Interviewer: How does a binder grip a surface of strands where greasy side chains lie among polar groups and exposed backbone? That is the problem posed by the PPC domain of Arabidopsis thaliana AT-hook motif nuclear-localized protein 15.

The target: PNSLQSHVLEIATGADVAESLNAFARRRGRGVSVLSGSGLVTNVTLRQPAASGGVVSLRGQFEILSMCGAFLPTSGSPAAAAGLTIYLAGAQGQVVGGGVAGPLIASGPVIVIAATFCNATYERLPIEEEQQQEQPLQLE

The starting 67-residue minibinder: MRLSAEEYVELRARVRERHRLFVARVRRRLRRTGNEKTPAGKAALADLDRHHEALLAFIWELAFGPQ

Designer: Every structure and outcome here is computed, not measured.

Interviewer: The first candidate changes binder leucine 3 to tyrosine and arginine 18 to tyrosine. The loop leucine touches target Phe117, and the arginine, in helix 1, target Leu35. What does that do to affinity?

Designer: It lowers predicted affinity sharply. No reliable bound arrangement emerges, so contacts cannot explain why.

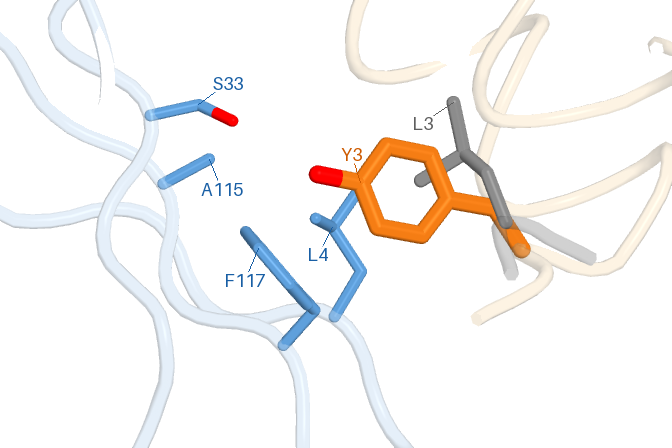
Leucine 3 to tyrosine near target Leu4 and Phe117, with the old side chain gray, the new orange and target residues blue. In every panel, a dashed line is a polar contact in that particular model; the text counts only contacts that most of the models share.

Interviewer: Take arginine 2 to histidine, leucine 48 to histidine, histidine 51 to leucine and leucine 55 to tyrosine. The loop arginine grazes target Asn119; the others, in helix 2, meet target Tyr87, Thr85 and Cys68 respectively. Is this likely to harm binding?

Designer: Yes, it is predicted to be very harmful. The binder has no convincing placement, and no single mutation can be blamed.

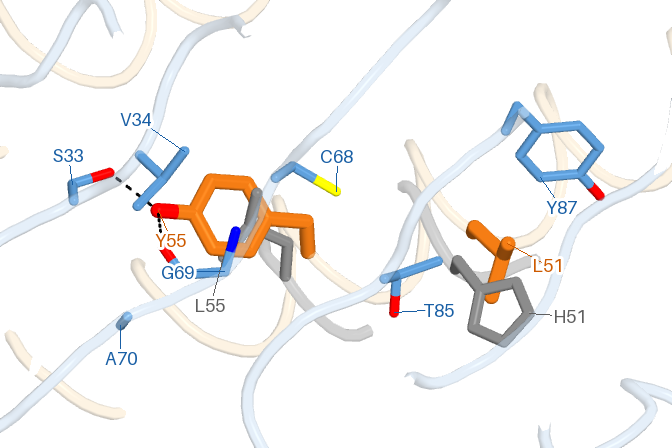
Leucine 55 to tyrosine and histidine 51 to leucine, with target Cys68, Thr85 and Tyr87.

Interviewer: Classify arginine 2 to histidine, glutamate 6 to threonine, histidine 51 to isoleucine and leucine 55 to serine. Binder Glu6, in helix 1, brushes target Asn2; the others start as before. Enhancing, neutral or detrimental?

Designer: Strongly detrimental in the prediction, with no dependable pose to interpret.

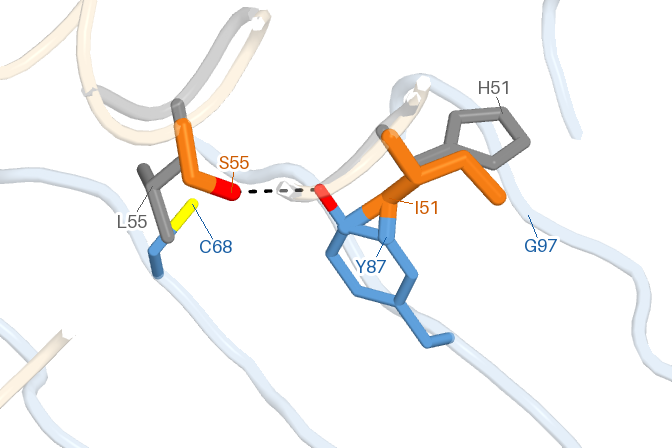
Histidine 51 to isoleucine and leucine 55 to serine, with target Cys68 and Tyr87.

Interviewer: Judge glutamate 7 to valine with valine 26 to leucine, both in helix 1. The glutamate lies against target Asn2, Ser3, Leu4 and Phe117, the valine against target Leu65. Does binding drop?

Designer: Yes, predicted binding drops steeply. The pose is uncertain, though valine may lack the reach needed at position 7.

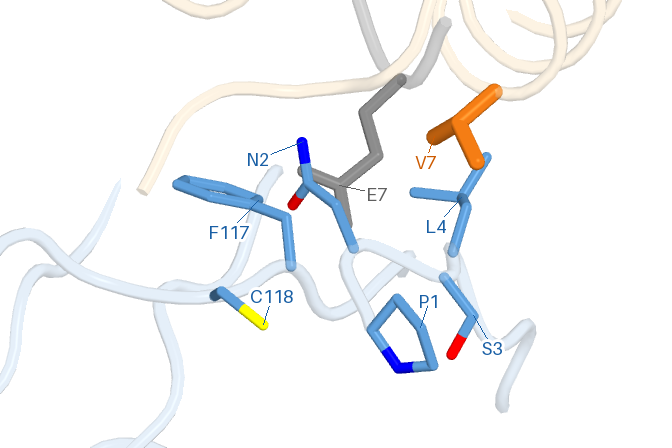
Glutamate 7 to valine, with target Asn2, Ser3 and Phe117.

Interviewer: Is arginine 2 to histidine with phenylalanine 58 to leucine an improvement? That helix 2 ring rests on target Ala70 and Leu72.

Designer: No, a large predicted step backward, without a trustworthy complex. Every candidate with histidine at position 2 fares badly, but none isolates it.

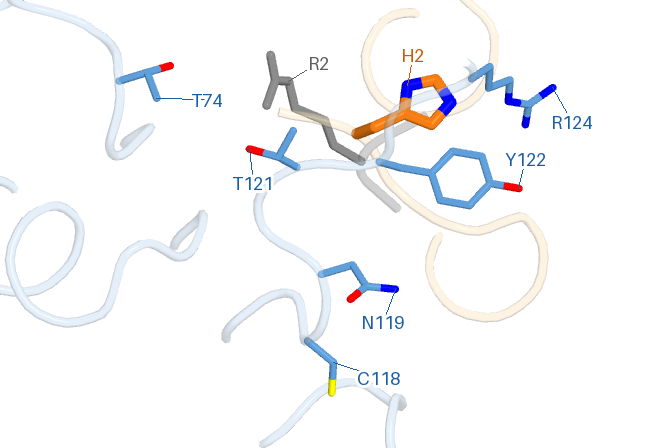
Arginine 2 to histidine, with target Cys118 and Asn119.

Interviewer: My budget covers only improvements. Does valine 26 to phenylalanine with arginine 50 to phenylalanine qualify? The valine meets target Leu65, while the helix 2 arginine skims target Pro49.

Designer: It doesn't; computed binding falls a long way. No clear pose results, but both larger replacements at position 26 accompany losses, suggesting limited room.

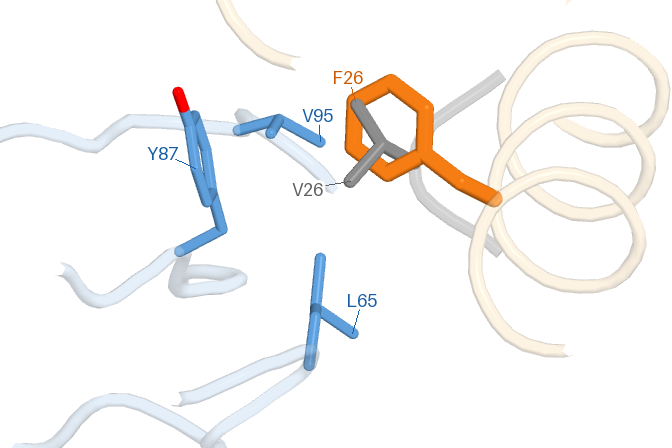
Valine 26 to phenylalanine, with target Leu65, Tyr87 and Val95.

Interviewer: Tell me what phenylalanine 22 to alanine with leucine 55 to arginine does to affinity. The helix 1 ring covers target Ser36, Ser66 and Met67; the leucine, target Cys68 and Gly69.

Designer: It raises predicted affinity, and both mutations carry forward. The arginine keeps that packing and hydrogen-bonds to target Ser33 and the Val34 backbone, while the alanine just reaches target Ser66. Removing the ring may let the helices settle better, though the effects are not separated.

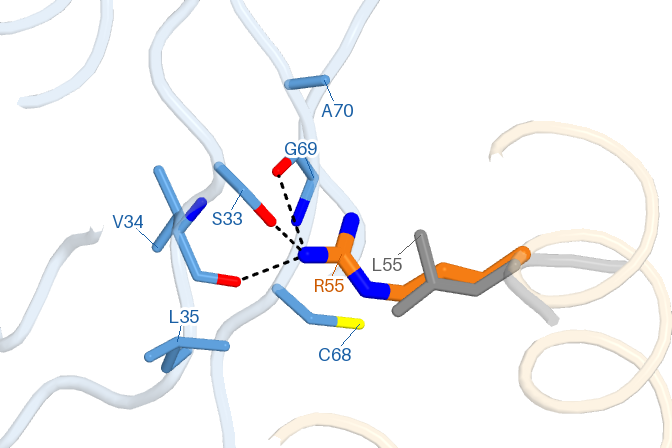
Leucine 55 to arginine, with target Ser33, Val34 and Cys68.

Interviewer: Is glutamate 6 to leucine with glutamate 7 to phenylalanine likely to hurt? The first brushes target Asn2; the second now touches target Asn2 through Leu4 and Phe117, and bonds to the Cys118 backbone.

Designer: Yes, it is expected to weaken binding. The leucine makes no lasting contact, and the phenylalanine loses target Phe117 and Cys118. The missing hydrogen bond may contribute.

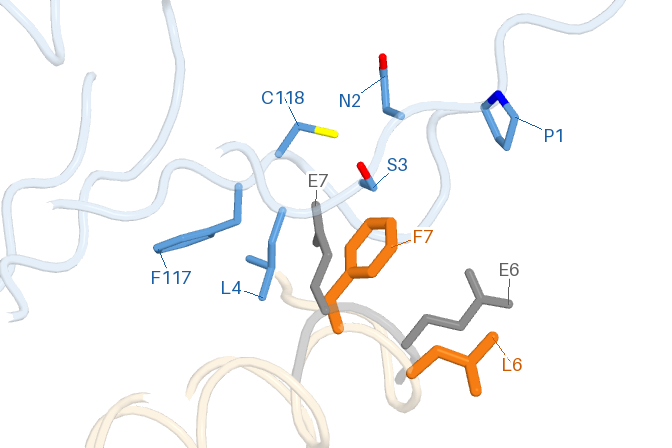
Glutamate 7 to phenylalanine and glutamate 6 to leucine, with target Asn2, Leu4 and Cys118.

Interviewer: How would you classify leucine 3 to valine with arginine 25 to tyrosine? The leucine touches target Phe117. The helix 1 arginine forms a salt bridge with target Glu63 and bonds to the Leu65 backbone.

Designer: As severely detrimental to modelled binding. The placement is unreliable, but lost charge pairing or a shorter loop side chain could matter.

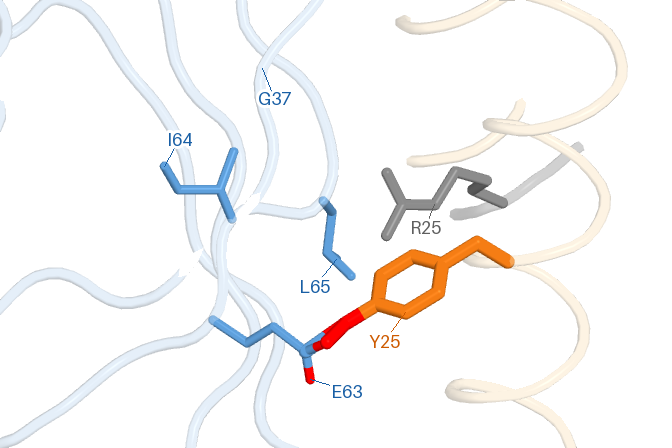
Arginine 25 to tyrosine, with target Glu63 and Leu65.

Interviewer: Does binding drop with arginine 18 to tryptophan and threonine 33 to glutamine? These helix 1 residues touch target Leu35 and Gly93 respectively.

Designer: No, predicted binding holds steady, and neither is kept. Both contacts persist and tryptophan adds target Ser36 and Ile113, but lost bonds to target Glu63 and Tyr87 may offset that.

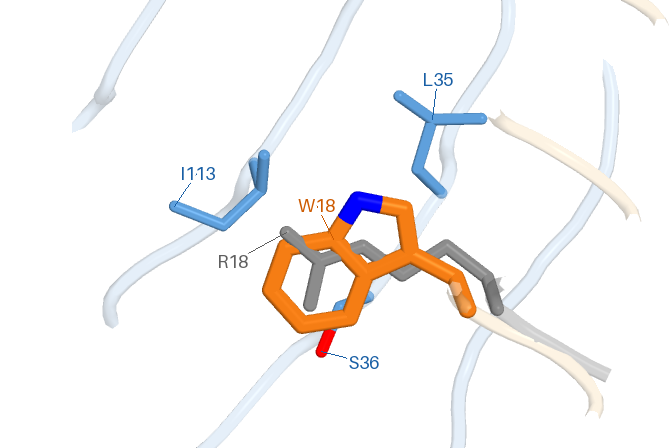
Arginine 18 to tryptophan, with target Leu35, Ser36 and Ile113.

Interviewer: Does asparagine 35 to arginine with leucine 48 to methionine improve on the best design so far? The loop asparagine has no stable partner; the leucine sits against target Tyr87.

Designer: Yes, a predicted improvement, and both stay. Methionine preserves the existing contacts, while arginine bonds to the target's Gln92 backbone and lies along Gly93 and Gln94. That added reach plausibly helps, although methionine may contribute.

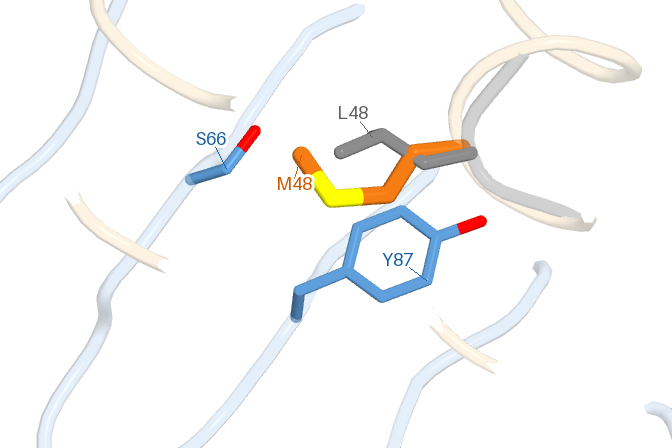
Leucine 48 to methionine, with target Ser66 and Tyr87.

Interviewer: Consider arginine 18 to alanine, arginine 29 to tyrosine, alanine 44 to threonine and histidine 51 to valine. In helix 1, the first touches target Leu35 and the second pairs with target Glu63. In helix 2, the alanine grazes target Tyr87 and Val95, and the histidine bonds to that tyrosine. Does this earn my budget?

Designer: It qualifies; predicted binding rises slightly, and all four carry forward. Binder Tyr29 gives up the salt bridge but covers target Leu65, Ala89, Gly93 and Val95 and bonds to the Gly90 backbone. Threonine settles against target Tyr87 and Val95, while alanine and valine retain target Leu35 and Thr85. Fuller packing may explain the shared gain.

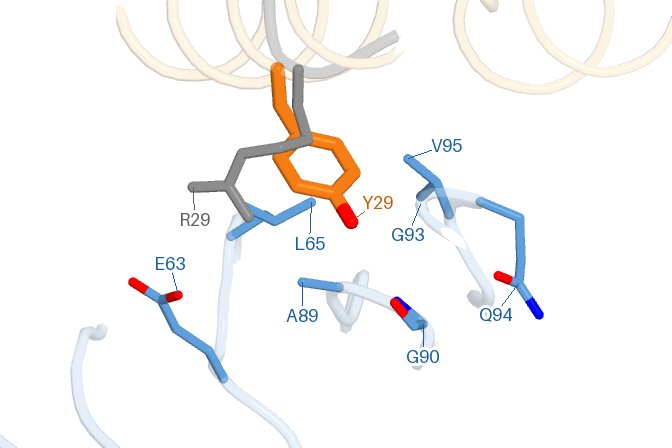
Arginine 29 to tyrosine, with target Leu65, Gly90 and Val95.

Interviewer: What do arginine 2 to aspartate and arginine 14 to phenylalanine do to affinity? The first skims target Asn119; the second, in helix 1, bonds to target Ser6 and touches Leu35.

Designer: They leave predicted affinity about unchanged, so neither stays. Aspartate bonds to target Thr121, and phenylalanine swaps the Ser6 bond for packing on target Leu4, perhaps an even trade.

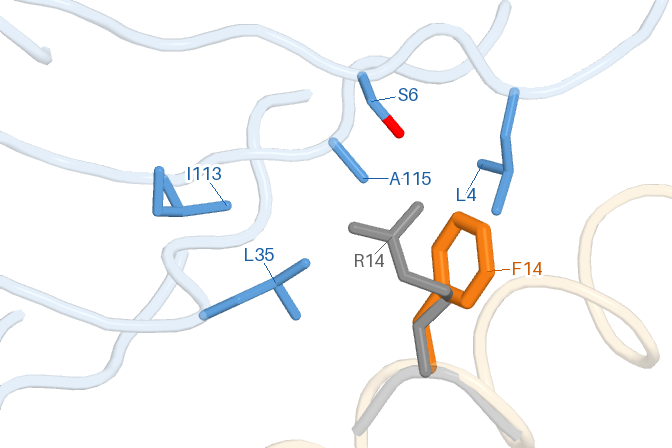
Arginine 14 to phenylalanine, with target Leu4, Ser6 and Leu35.

Interviewer: Are tyrosine 29 to phenylalanine and arginine 55 to asparagine likely to be harmful? The tyrosine bonds to target Gly90, the arginine to target Ser33, Val34 and Gly69.

Designer: No, they are predicted to be neutral, and are not kept. Those bonds vanish while the ring's packing survives, suggesting they are dispensable.

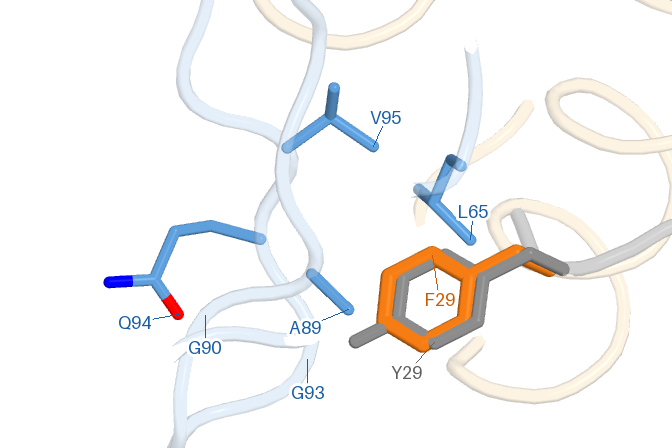
Tyrosine 29 to phenylalanine, with target Leu65, Gly90 and Val95.

Interviewer: Classify arginine 14 to leucine with arginine 55 to leucine. The arginines' partners include target Ser6 and Ser33 respectively.

Designer: Neutral for computed binding, so the arginines stay. The leucines touch target Leu35 and Gly69 without hydrogen bonds. Burying a charge costs hydration, which may cancel much of what those bonds offer.

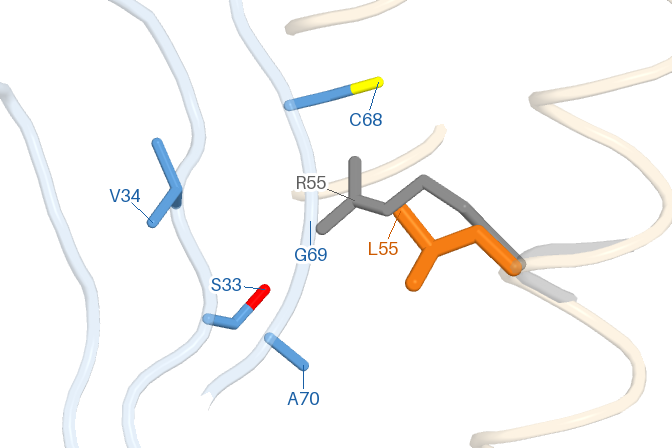
Arginine 55 to leucine, with target Ser33, Cys68 and Gly69.

Interviewer: Judge arginine 2 to leucine with phenylalanine 58 to tryptophan. The arginine grazes target Cys118 and Asn119, and the ring now only brushes target Ala70 and Leu72. Does binding fall?

Designer: No, modelled binding holds, and neither is adopted. Leucine meets target Asn119, Thr121 and Tyr122, and tryptophan rests on target Ala70 and Leu72. This peripheral packing apparently adds little.

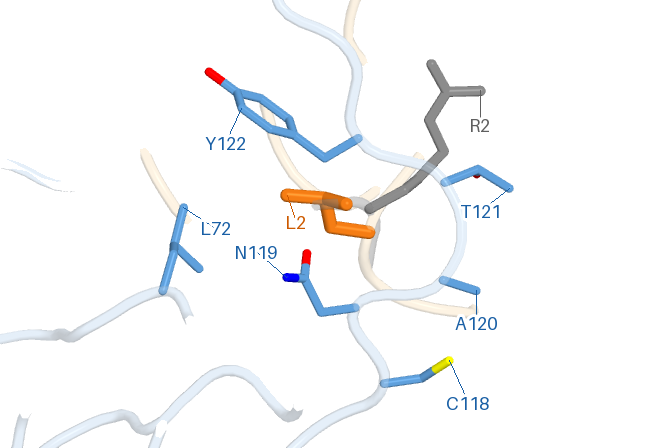
Arginine 2 to leucine, with target Asn119, Thr121 and Tyr122.

Interviewer: Is leucine 3 to isoleucine with glutamate 10 to lysine an improvement? The leucine touches target Phe117; the helix 1 glutamate, target Leu4.

Designer: No, it is predicted to be on par, and is set aside. Both contacts persist, probably because isoleucine matches leucine's size and the contact at position 10 depends little on charge.

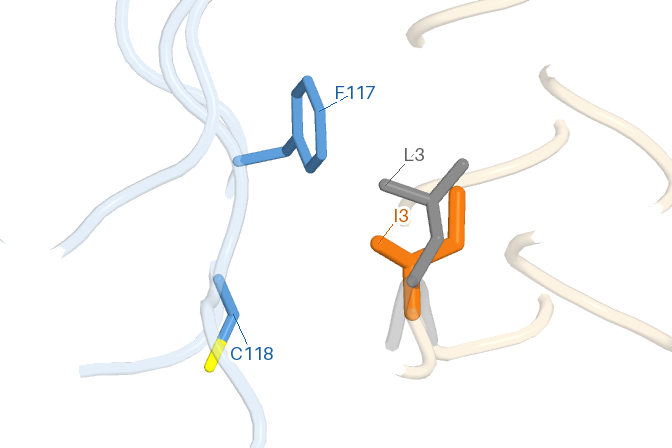
Leucine 3 to isoleucine, with target Phe117 and Cys118.

Interviewer: Which design is best overall?

Designer: The one combining phenylalanine 22 to alanine, leucine 55 to arginine, asparagine 35 to arginine and leucine 48 to methionine with the four mutations at positions 18, 29, 44 and 51. It is predicted to bind far better than the start, with a confidently modelled interface.

Its sequence: MRLSAEEYVELRARVREAHRLAVARVRRYLRRTGREKTPAGKATLADMDRVHEARLAFIWELAFGPQ

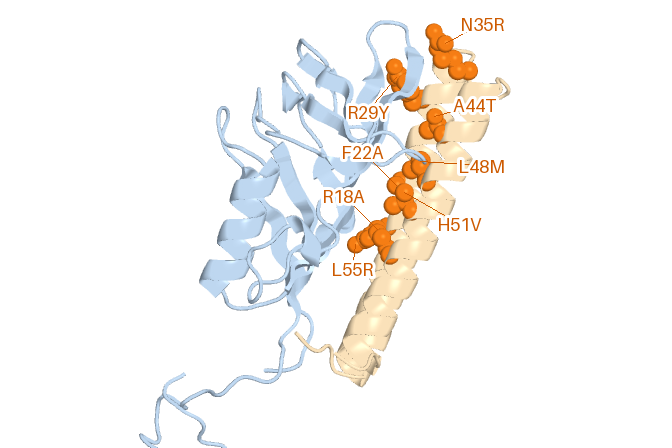
The final complex, with the target pale blue, the binder pale orange and side chains that differ from the start as orange spheres.

Interviewer: What does this target want from a binder?

Designer: Since the mutations come in groups, each preference is an inference. At one end, the predictions favor binder leucine or isoleucine at position 3 against target Phe117, and binder Glu7 reaching the target's Cys118 backbone. At the other, they favor binder Arg25 beside target Glu63, an aromatic ring at position 29 over target Leu65 and Val95, binder Arg35 at the target's Gln92 backbone, and binder Thr44 and Met48 around target Tyr87.

In between, they favor compact side chains at binder positions 22 and 26. Position 55 accepts arginine, leucine or asparagine in the later designs, so extra hydrogen bonds alone need not raise predicted affinity. The predictions argue against hydrophobic replacements at position 7, added bulk at 26, tyrosine at 25 and, tentatively, histidine at 2.